# Reading an antibody interface on Cflav_PD1545

The target is Cflav_PD1545, a bacterial nucleoid-associated protein. Its site consists of helical stretches from both ends of the chain and a mostly nonpolar C-terminal tail. Every structure and outcome here is computed, and none has been tested by experiment.

Target sequence: MSSIGKLMKQAARMQQQMEEIQAQLAARTVEATSGGGAVKVVARCDGTLASIKVDPQALNPADAQLVEDMILTATNQALAQAKDISNKEMGKVTSGFNLPGLT

Starting antibody Fv: VH: QVHLVQSGAEVKKPGASVKVSCKASGYTFSFSVIHWVRQAPGQRLEWMGWIMPDYDLTRYSQKFQDRVTITRDTSASTAYMELSSLRSEDTAVYYCALWNYFTSEGALSIWGQGTMVTVSS VL: DIVMTQSPDSLAVSLGERATINCKSSQNLFRSSNQRNYLAWYQQKPGQPPKLLFYWASTRASGVPDRFSGSGSGTDFTLTISSLQAEDVAVYYCHQLLRRSQTFGGGTKVEIK

Folding the sequences together gives this model.
């Protein structure tokens, strides 16, 4: 039971828990809206998008820039929220194993 | 066998951003933590943050968290550090360093060659 | 943040003589759960990246000569070069890895007297 073998076992346990939380994050979603709800974006906490919904009344061919800006805003907000959740949840796992520089 | 190669020196004006790359060769990013550490001329080493590429998990020094972004491209075995709103005191050599939590024992054993970033008016 | 204080700032030692470098942390780096001090030592020569000398305070990294030793525990740590060689002229840094918010000492420049 060497201290090296003990450290490697801690790293393996951390890796297993990181894989478990990563799978949970892929199923977890957040949403953001823009344009007073005209655009709604749902992101997964693994950094992918699940859906984009645009109110048909916000679709104006004469001003595509407005809709594009609303989509960009809501998408960036949803992805930022997803990243924050991912970092917090994964950080709880890494901090629990007393590995150098991770706690 | 692991080798970290960083992008070349940069000269920037105050207010600009710089993005430094760090490519690992002879090793996968698996089980790694990539650290970014800078050193201003004649000054101590200063930890900026790290990324665990397998999980896209980042942690930042409180001093830099508003201005630094660390990313990776796992298919290219490359990590990136971007520092925004540059000031003259950001003039430094920027290092990446790798720790593998299965094969290394608790410290930064593998370092890139460093990237000089000069910020001047 | 954990403050790391090295002493002296610079040190001039005759070839073959002992060089002693001290590092003090503002917090205890020892964890009883795994019986480890979360401290490393690095050597840095001009124009080069740091080279790891010791981790866990006293465990020698591969390729580090026997004349180097790391010791200490808790808040007080020492790097010793028992018989200084010309190639040992460098700046030496301690580094705490207890927390993700890692910090380095101010460095100790070792020169030949």
């Amino acid at each position: 039971m060497s201290s090296i073998g003990k450290l490697m076992k801690q790293a393996a346990r951390m890796q297993q828990q990181m894989e478990e939380i990563q799978a949970q994050l892929a199923a977890r979603t957040v949403e953001a809206t823009s344009g007073g709800g005209a655009v709604k974006v749902v992101a997964r906490c693994d950094g992918t998008l699940a859906s984009i919904k645009v109110d048909p009344q916000a679709l104006n061919p004469a001003d595509a820039q407005l809709v594009e800006d609303m989509i960009l805003t809501a998408t960036n907000q949803a992805l930022a929220q997803a990243k924050d959740i991912s970092n917090k949840e994964m950080g709880k796992v890494t901090s629990g194993f007393n590995l150098p520089g991770l706690t | 066998q692991v080798h970290l190669v960083q992008s070349g020196a940069e000269v920037k004006k105050p207010g600009a951003s710089v993005k430094v790359s760090c490519k690992a060769s002879g090793y996968t990013f698996s089980f790694s933590v990539i650290h970014w550490v800078r050193q201003a001329p004649g000054q101590r080493l200063e930890w900026m943050g790290w990324i665990m590429p397998d999980y896209d998990l980042t942690r930042y020094s409180q001093k830099f968290q508003d201005r630094v972004t660390i990313t990776r491209d796992t298919s290219a075995s490359t990590a990136y550090m971007e520092l925004s709103s540059l000031r003259s005191e950001d003039t430094a050599v920027y290092y990446c360093a790798l720790w593998n939590y299965f094969t290394s024992e608790g410290a930064l054993s593998i370092w890139g060659q460093g990237t000089m970033v000069t910020v001047s008016s | 943040d954990i403050v790391m204080t090295q002493s002296p700032d610079s040190l001039a030692v005759s070839l073959g003589e002992r060089a002693t470098i001290n590092c003090k942390s503002s917090q205890n780096l020892f964890r009883s759960s795994n019986q480890r001090n979360y401290l490393a030592w690095y050597q840095q020569k001009p124009g080069q990246p740091p080279k790891l000398l010791f981790y866990w305070a006293s465990t020698r990294a591969s390729g580090v000569p026997d004349r180097f030793s790391g010791s200490g525990s808790g808040t007080d740590f020492t790097l010793t070069i028992s018989s200084l060689q010309a190639e040992d002229v460098a700046v030496y840094y301690c580094h705490q890895l207890l927390r993700r918010s890692q910090t380095f000492g101010g460095g100790t420049k070792v020169e030949i007297k």

Numbering is sequential along each chain. Antibody residues carry VH or VL, and all others belong to the target. Each candidate is built on, and compared with, the best design so far, called the reference.

## 1. VL Y38L and L97Y

Is a candidate with VL Y38L and L97Y worth synthesizing for tighter binding? No, it is predicted to bind far worse.

In the reference, VL Tyr38 (CDR-L1) hydrogen-bonds to the Asn98 backbone and flanks Pro100. VL Leu97 (CDR-L3) also meets Pro100 and pairs backbones with Gly101. The candidate has no reliable bound structure. Losing a hydroxyl and adding a ring may both disturb the tail's seat.

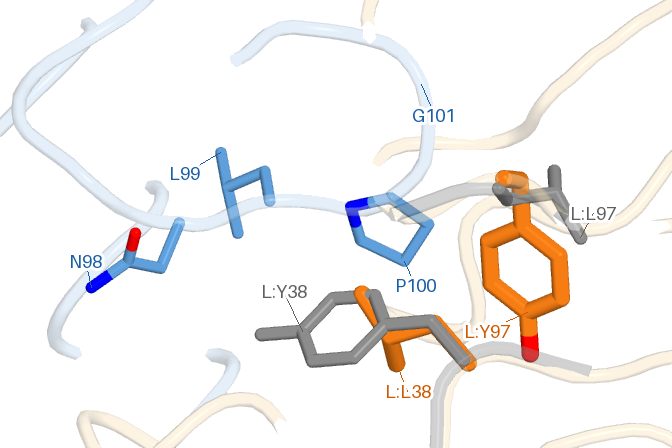
VL Y38L and L97Y laid onto the reference pose near Asn98 to Gly101, with old side chains gray, new ones orange and target residues blue. Each close-up shows one of several predicted models, with close polar atoms joined by dashes; the discussion ignores those that don't recur across predictions.

## 2. VH T103P

What does VH T103P do to complex formation? It is predicted to disfavor it strongly.

VH Thr103 makes no lasting target contact, yet with proline the complex cannot be placed with confidence. Proline restricts the backbone, so it may distort CDR-H3, whose preceding two residues lie against the target's first helix.

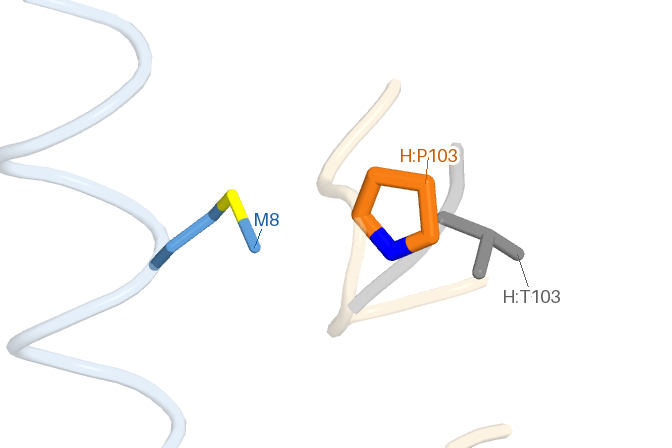
VH T103P laid onto the reference pose near Met8.

## 3. VL R36E

In which direction does VL R36E push binding? Upward, by the prediction.

VL Arg36 in CDR-L1 hydrogen-bonds to Ser3. Glutamate keeps that bond and also rests against the serine. A negative charge plausibly suits the start of a helix, especially with Lys6 nearby. This candidate becomes the reference.

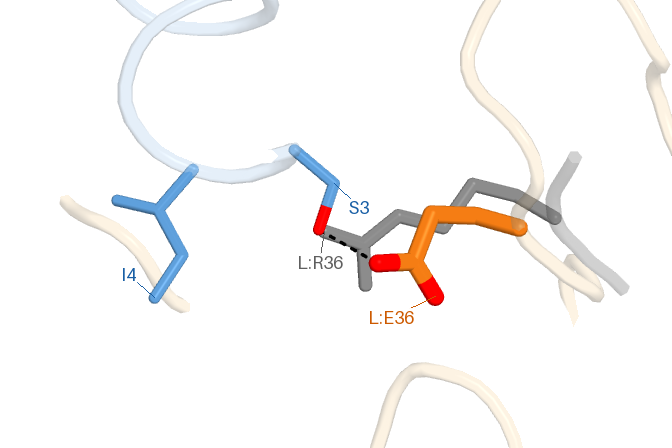
VL R36E beside Ser3 and Ile4.

## 4. VL N34R

Does binding go down after VL N34R? Yes, predicted binding falls sharply.

VL Asn34 in CDR-L1 only grazes Ser3 and Asn98. Arginine reaches Leu7 and Asn98, and VL Gln102 gains a bond to the Gly101 backbone, while VL Glu36 loses its packing on Ser3. These contacts hardly explain so large a drop, though a long cation may be unwelcome here.

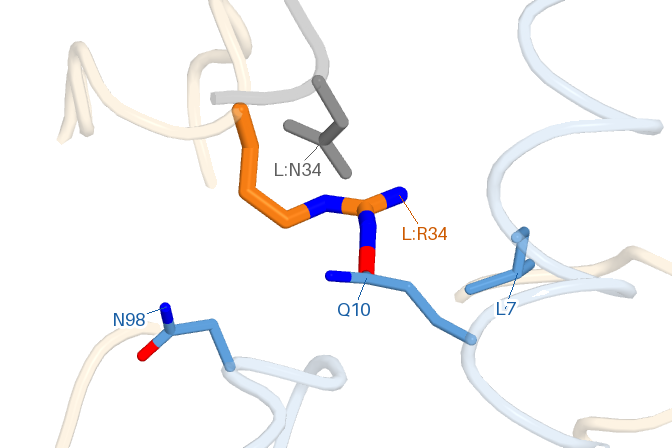
VL N34R among Leu7, Gln10 and Asn98.

## 5. VL N34L and L98N

Are VL N34L and L98N a gain or a loss? Seemingly a large loss in predicted binding.

VL Asn34 sits lightly against Ser3 and Asn98, and VL Leu98 (CDR-L3) just brushes Thr103. No dependable pose emerges. Both replacements of VL Asn34 fare badly, suggesting that its small amide matters, although the second mutation clouds this case.

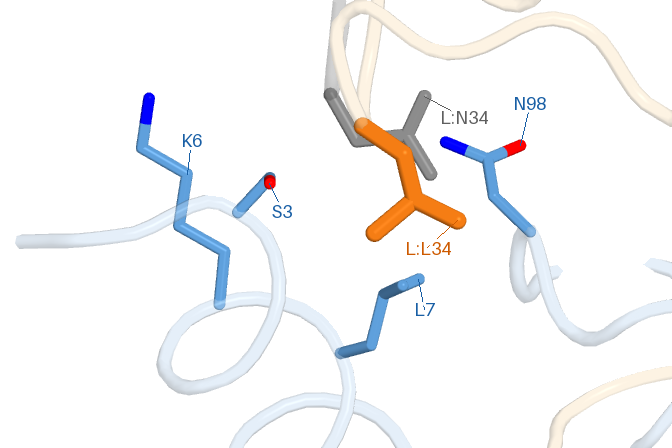
VL N34L laid onto the reference pose near Ser3, Lys6, Leu7 and Asn98.

## 6. VL E36A and L97H

Would VL E36A with L97H be worth making? No, the model expects much weaker binding.

Alanine cannot reproduce the hydrogen bond from VL Glu36 to Ser3, and histidine puts a polar ring where VL Leu97 meets Pro100. Either could explain why the complex no longer settles.

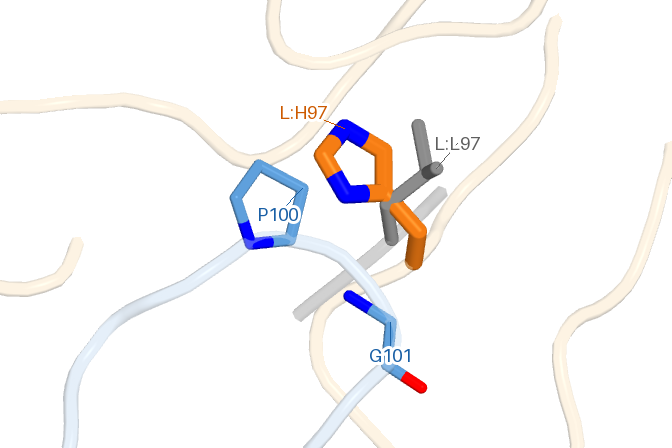
VL L97H laid onto the reference pose beside Pro100 and Gly101.

## 7. VH F31T and Y101W

How do VH F31T and Y101W affect complex formation? The prediction turns heavily against it.

VH Phe31 (CDR-H1) lies on Gln15, and VH Tyr101 (CDR-H3) on Met14. Shrinking one side chain while enlarging the other may spoil the fit along this helix, but there is no trustworthy structure to check.

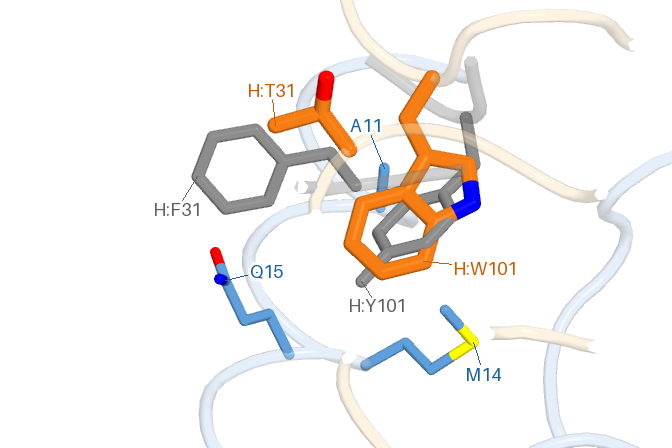
VH F31T and Y101W laid onto the reference pose near Ala11, Met14 and Gln15.

## 8. VH Y55L with VL S33L and W56I

Which way do VH Y55L, VL S33L and VL W56I move binding? Steeply downward in the model, which finds no convincing pose.

VH Tyr55 (CDR-H2) covers Met18, Gln22 and Met90, and VL Trp56 (CDR-L2) covers Leu7 and Pro100. VL Ser33 (CDR-L1) hydrogen-bonds to Asn98. Two broad rings and a hydroxyl go at once, so their effects cannot be separated.

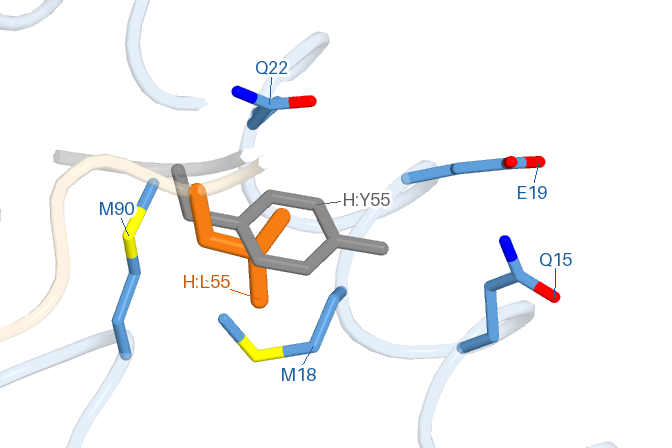
VH Y55L laid onto the reference pose near Met18, Gln22 and Met90.

## 9. VL R31G, L97S and L98K

Does binding fall with VL R31G, L97S and L98K? Yes, a severe fall is predicted, with no secure placement.

Glycine removes the side chain that VL Arg31 (CDR-L1) bonds to Asn98, and lysine adds charge near Thr103. Serine offers Pro100 little nonpolar surface. Replacing VL Leu97 again accompanies a poor result, though it has not been changed alone.

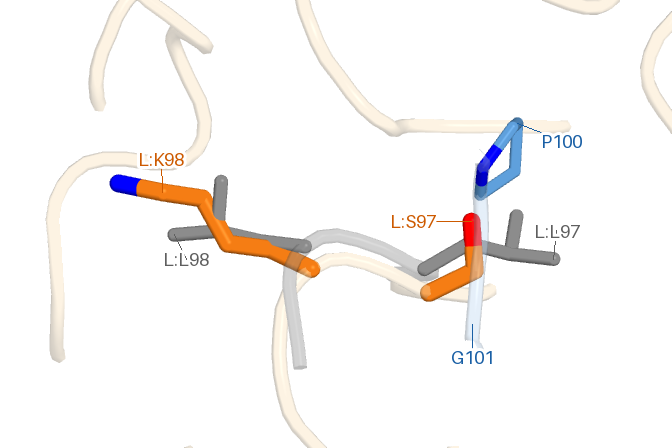
VL L97S and L98K laid onto the reference pose beside Pro100 and Gly101.

## 10. VH M52I and Y55F

Do VH M52I and Y55F in CDR-H2 amount to a gain or a loss? A gain, as computed.

VH Phe55 keeps the tyrosine's contacts with Met18, Gln22 and Met90 and adds Gln15 and Glu19. VH Ile52 remains peripheral, skimming Thr94 and Leu102 where methionine skims Met14 and Thr94. Elsewhere, VH Leu57 reaches Thr94 and VH Tyr101 bonds to Gln15. Without its hydroxyl, the ring may sit better among the methionines, but neither mutation is isolated. Both join the reference.

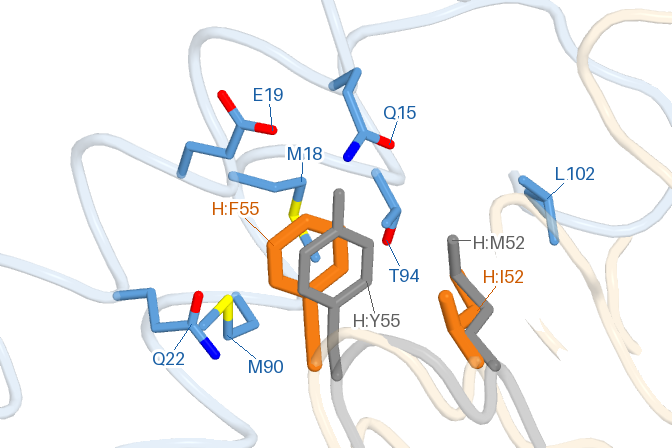
VH M52I and Y55F among Gln15, Met18, Glu19, Gln22, Met90 and Thr94.

## 11. VL R31K and R100K

Do VL R31K and R100K merit synthesis? Probably not, since predicted binding looks unchanged.

Both preserve charge. VL Lys31 holds Asn98 as arginine does, and VL position 100 (CDR-L3) stays at the fringe of the tail. Small gains at Asn98 and Thr103 accompany lost packing at Ser3. The reference stands.

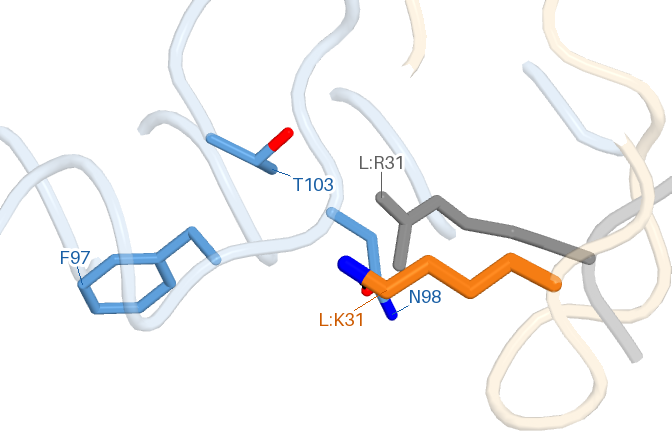
VL R31K near Phe97, Asn98 and Thr103.

## 12. VH L57H with VL W56M and L98R

What becomes of complex formation with VH L57H, VL W56M and VL L98R? It is predicted to be favored.

VH Leu57 in CDR-H2 only packs against Asn87, Met90, Gly91 and Thr94. Histidine lets go of Gly91, reaches Met18 and hydrogen-bonds to Asn87 and Thr94, which suits a partly polar helix face. VH Arg59 switches its bond from Asn87 to Thr94.

VL Met56 keeps the tryptophan's Leu7 contact but not Pro100. VL Arg98 bonds to Thr103 through its backbone, where leucine merely brushes it. The three share the credit and all enter the reference.

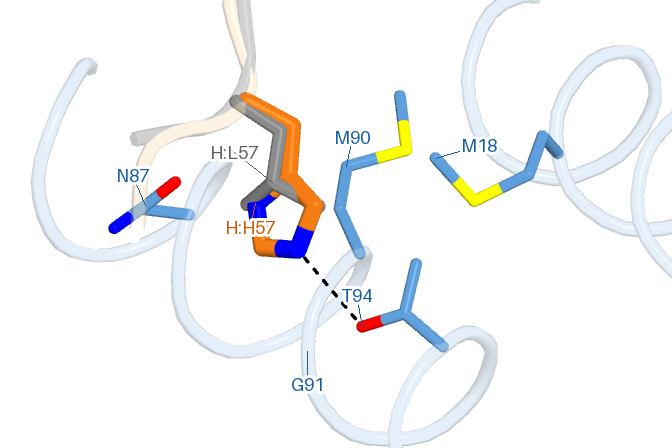
VH L57H among Met18, Asn87, Met90, Gly91 and Thr94.

## 13. VH H57I and VL S33R

Where do VH H57I and VL S33R take binding? Far downward, according to the prediction.

Isoleucine cannot make the bonds from VH His57 to Asn87 and Thr94, and arginine may crowd the spot where VL Ser33 bonds to Asn98. The pose becomes uncertain, and either mutation could be responsible.

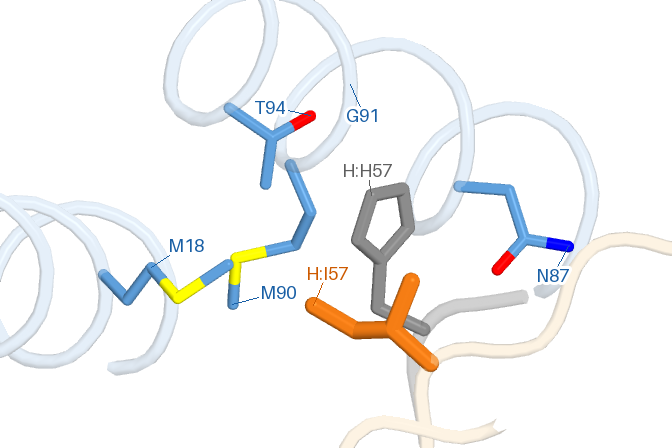
VH H57I near Met18, Asn87, Met90 and Thr94.

## 14. VH I52N, F55Q and S104D

Is binding lower after VH I52N, F55Q and S104D? Yes, it is expected to be much lower.

VH Ile52 borders Thr94, VH Phe55 spreads over Met18, Met90 and their neighbors, and VH Ser104 (CDR-H3) touches Ile4. No credible complex forms in the model. Amides and a carboxylate are probably costly to bury against such largely nonpolar surfaces.

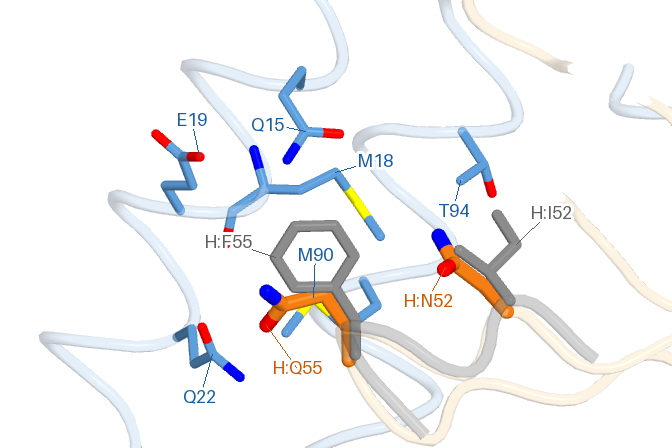
VH I52N and F55Q laid onto the reference pose near Met18, Gln22, Met90 and Thr94.

## 15. VH F55E and H57I with VL E36K

Should we count VH F55E, VH H57I and VL E36K as a gain or a loss? A heavy predicted loss, with the binding mode unresolved.

Glutamate replaces the ring on Met18 and Met90 and brings a like charge toward Glu19. Isoleucine forfeits the bonds to Asn87 and Thr94, and lysine reverses the charge beside Ser3. Any of these may contribute.

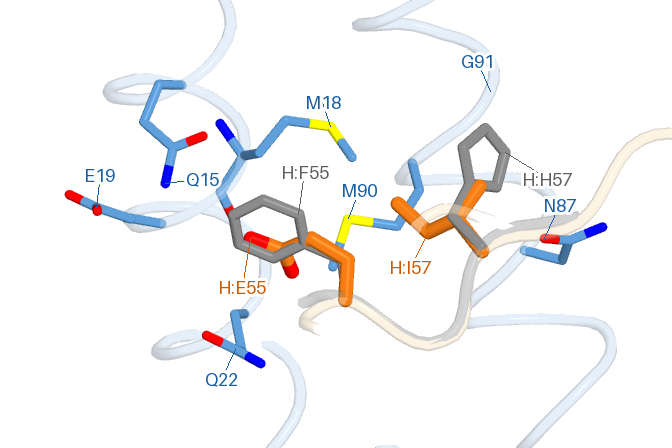
VH F55E and H57I laid onto the reference pose near Met18, Glu19, Asn87 and Met90.

## 16. VH A107L and VL R31S

Is VH A107L with VL R31S worth synthesizing? Likely yes, as tighter binding is predicted.

VH position 107 (CDR-H3) has no steady target contact before or after, and VL Ser31 gives up arginine's bond to Asn98, barely reaching it. Direct contacts therefore do not explain the gain.

The tail may be reseating. VH His35 takes over the Gly101 backbone bond from VH Trp50, which now meets Thr94, while VH Trp99 leaves Pro100 and VH Phe55 leaves Gln15. Both mutations carry into the reference.

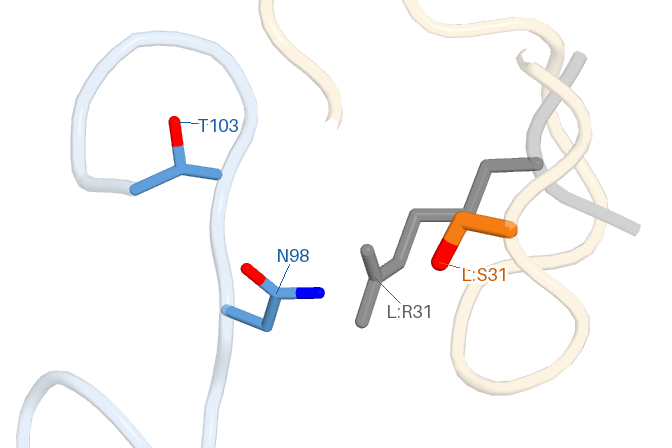
VL R31S near Asn98 and Thr103.

## 17. VH S30A, H35Y and R59H

How does complex formation respond to VH S30A, H35Y and R59H? It is predicted to be disfavored.

In CDR-H1, VH Ser30 grazes Gln15 and VH His35 bonds to Gly101. VH Arg59 (CDR-H2) bonds to Thr94, Ser95 and the Leu102 backbone. None of the replacements holds a steady contact. VH Trp50 recovers its Gly101 bond and VH Asp56 forms a salt bridge with Lys83, but these apparently do not compensate.

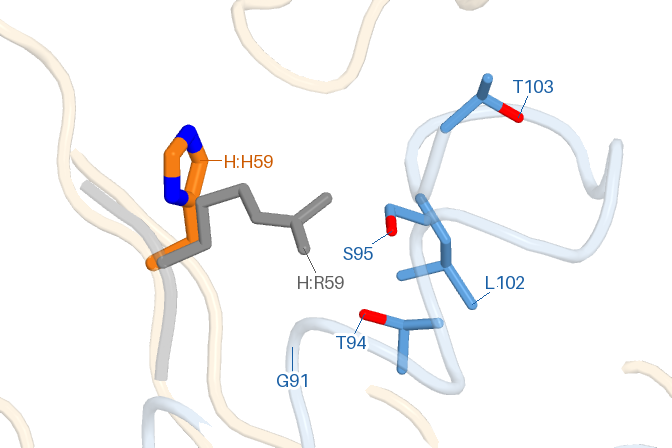
VH R59H near Thr94, Ser95, Leu102 and Thr103.

## 18. VH F55I

In which direction does VH F55I push binding? Sharply downward in the prediction.

Isoleucine keeps Met18 and Met90 but loses the phenylalanine's contacts with Glu19 and Gln22. VH His57 also slips off Met18, and VH Ile52 off Leu102, although a few hydrogen bonds appear elsewhere. This lone mutation suggests that the position needs a broad, flat ring, consistent with the leucine, glutamine and glutamate candidates.

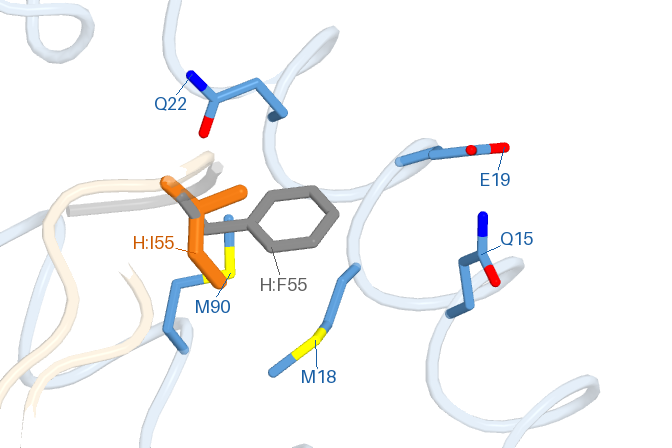
VH F55I among Met18, Glu19, Gln22 and Met90.

## What this target wants

Candidate 16 is the best overall, predicted to bind far better than the start, with a confidently modeled interface. It carries VH M52I, Y55F, L57H and A107L, and VL R31S, R36E, W56M and L98R.

Final sequence: VH: QVHLVQSGAEVKKPGASVKVSCKASGYTFSFSVIHWVRQAPGQRLEWMGWIIPDFDHTRYSQKFQDRVTITRDTSASTAYMELSSLRSEDTAVYYCALWNYFTSEGLLSIWGQGTMVTVSS VL: DIVMTQSPDSLAVSLGERATINCKSSQNLFSSSNQENYLAWYQQKPGQPPKLLFYMASTRASGVPDRFSGSGSGTDFTLTISSLQAEDVAVYYCHQLRRRSQTFGGGTKVEIK

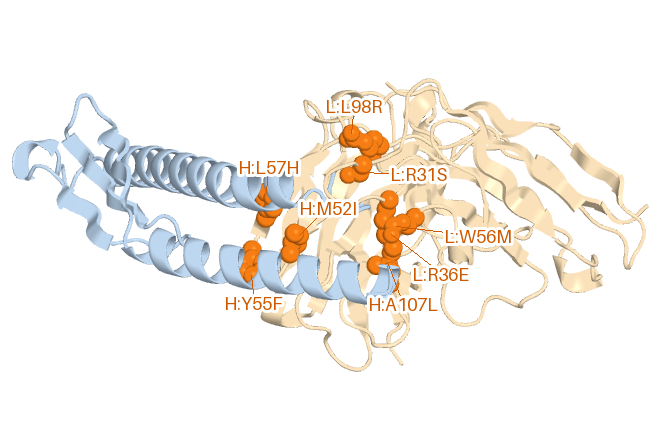
The final complex, with the target pale blue, the antibody pale orange and side chains changed from the start as orange spheres.

On the helices, the predictions favor an aromatic ring at VH 55 over Met18 and Met90, with VH His57 beside it to both pack and bond to Asn87 and Thr94. VH Phe31, Tyr101 and Phe102 cover the face around Ala11 and Gln15, and glutamate at VL 36 suits Ser3.

Along the tail, they favor nonpolar cover for Pro100 and Leu102 from VL Tyr38, VL Leu97 and VH Trp50. Polar groups then satisfy the exposed backbone: VL Asn34 and Tyr38 at Asn98, VH His35 at Gly101 and VH Arg59 at Leu102.

The clearest things to avoid, each tried alone, are isoleucine at VH 55, proline at VH 103 and arginine at VL 34. The predictions also discourage polar side chains at VH 55, isoleucine at VH 57 and replacing VL Leu97, though that evidence comes only from combined mutations.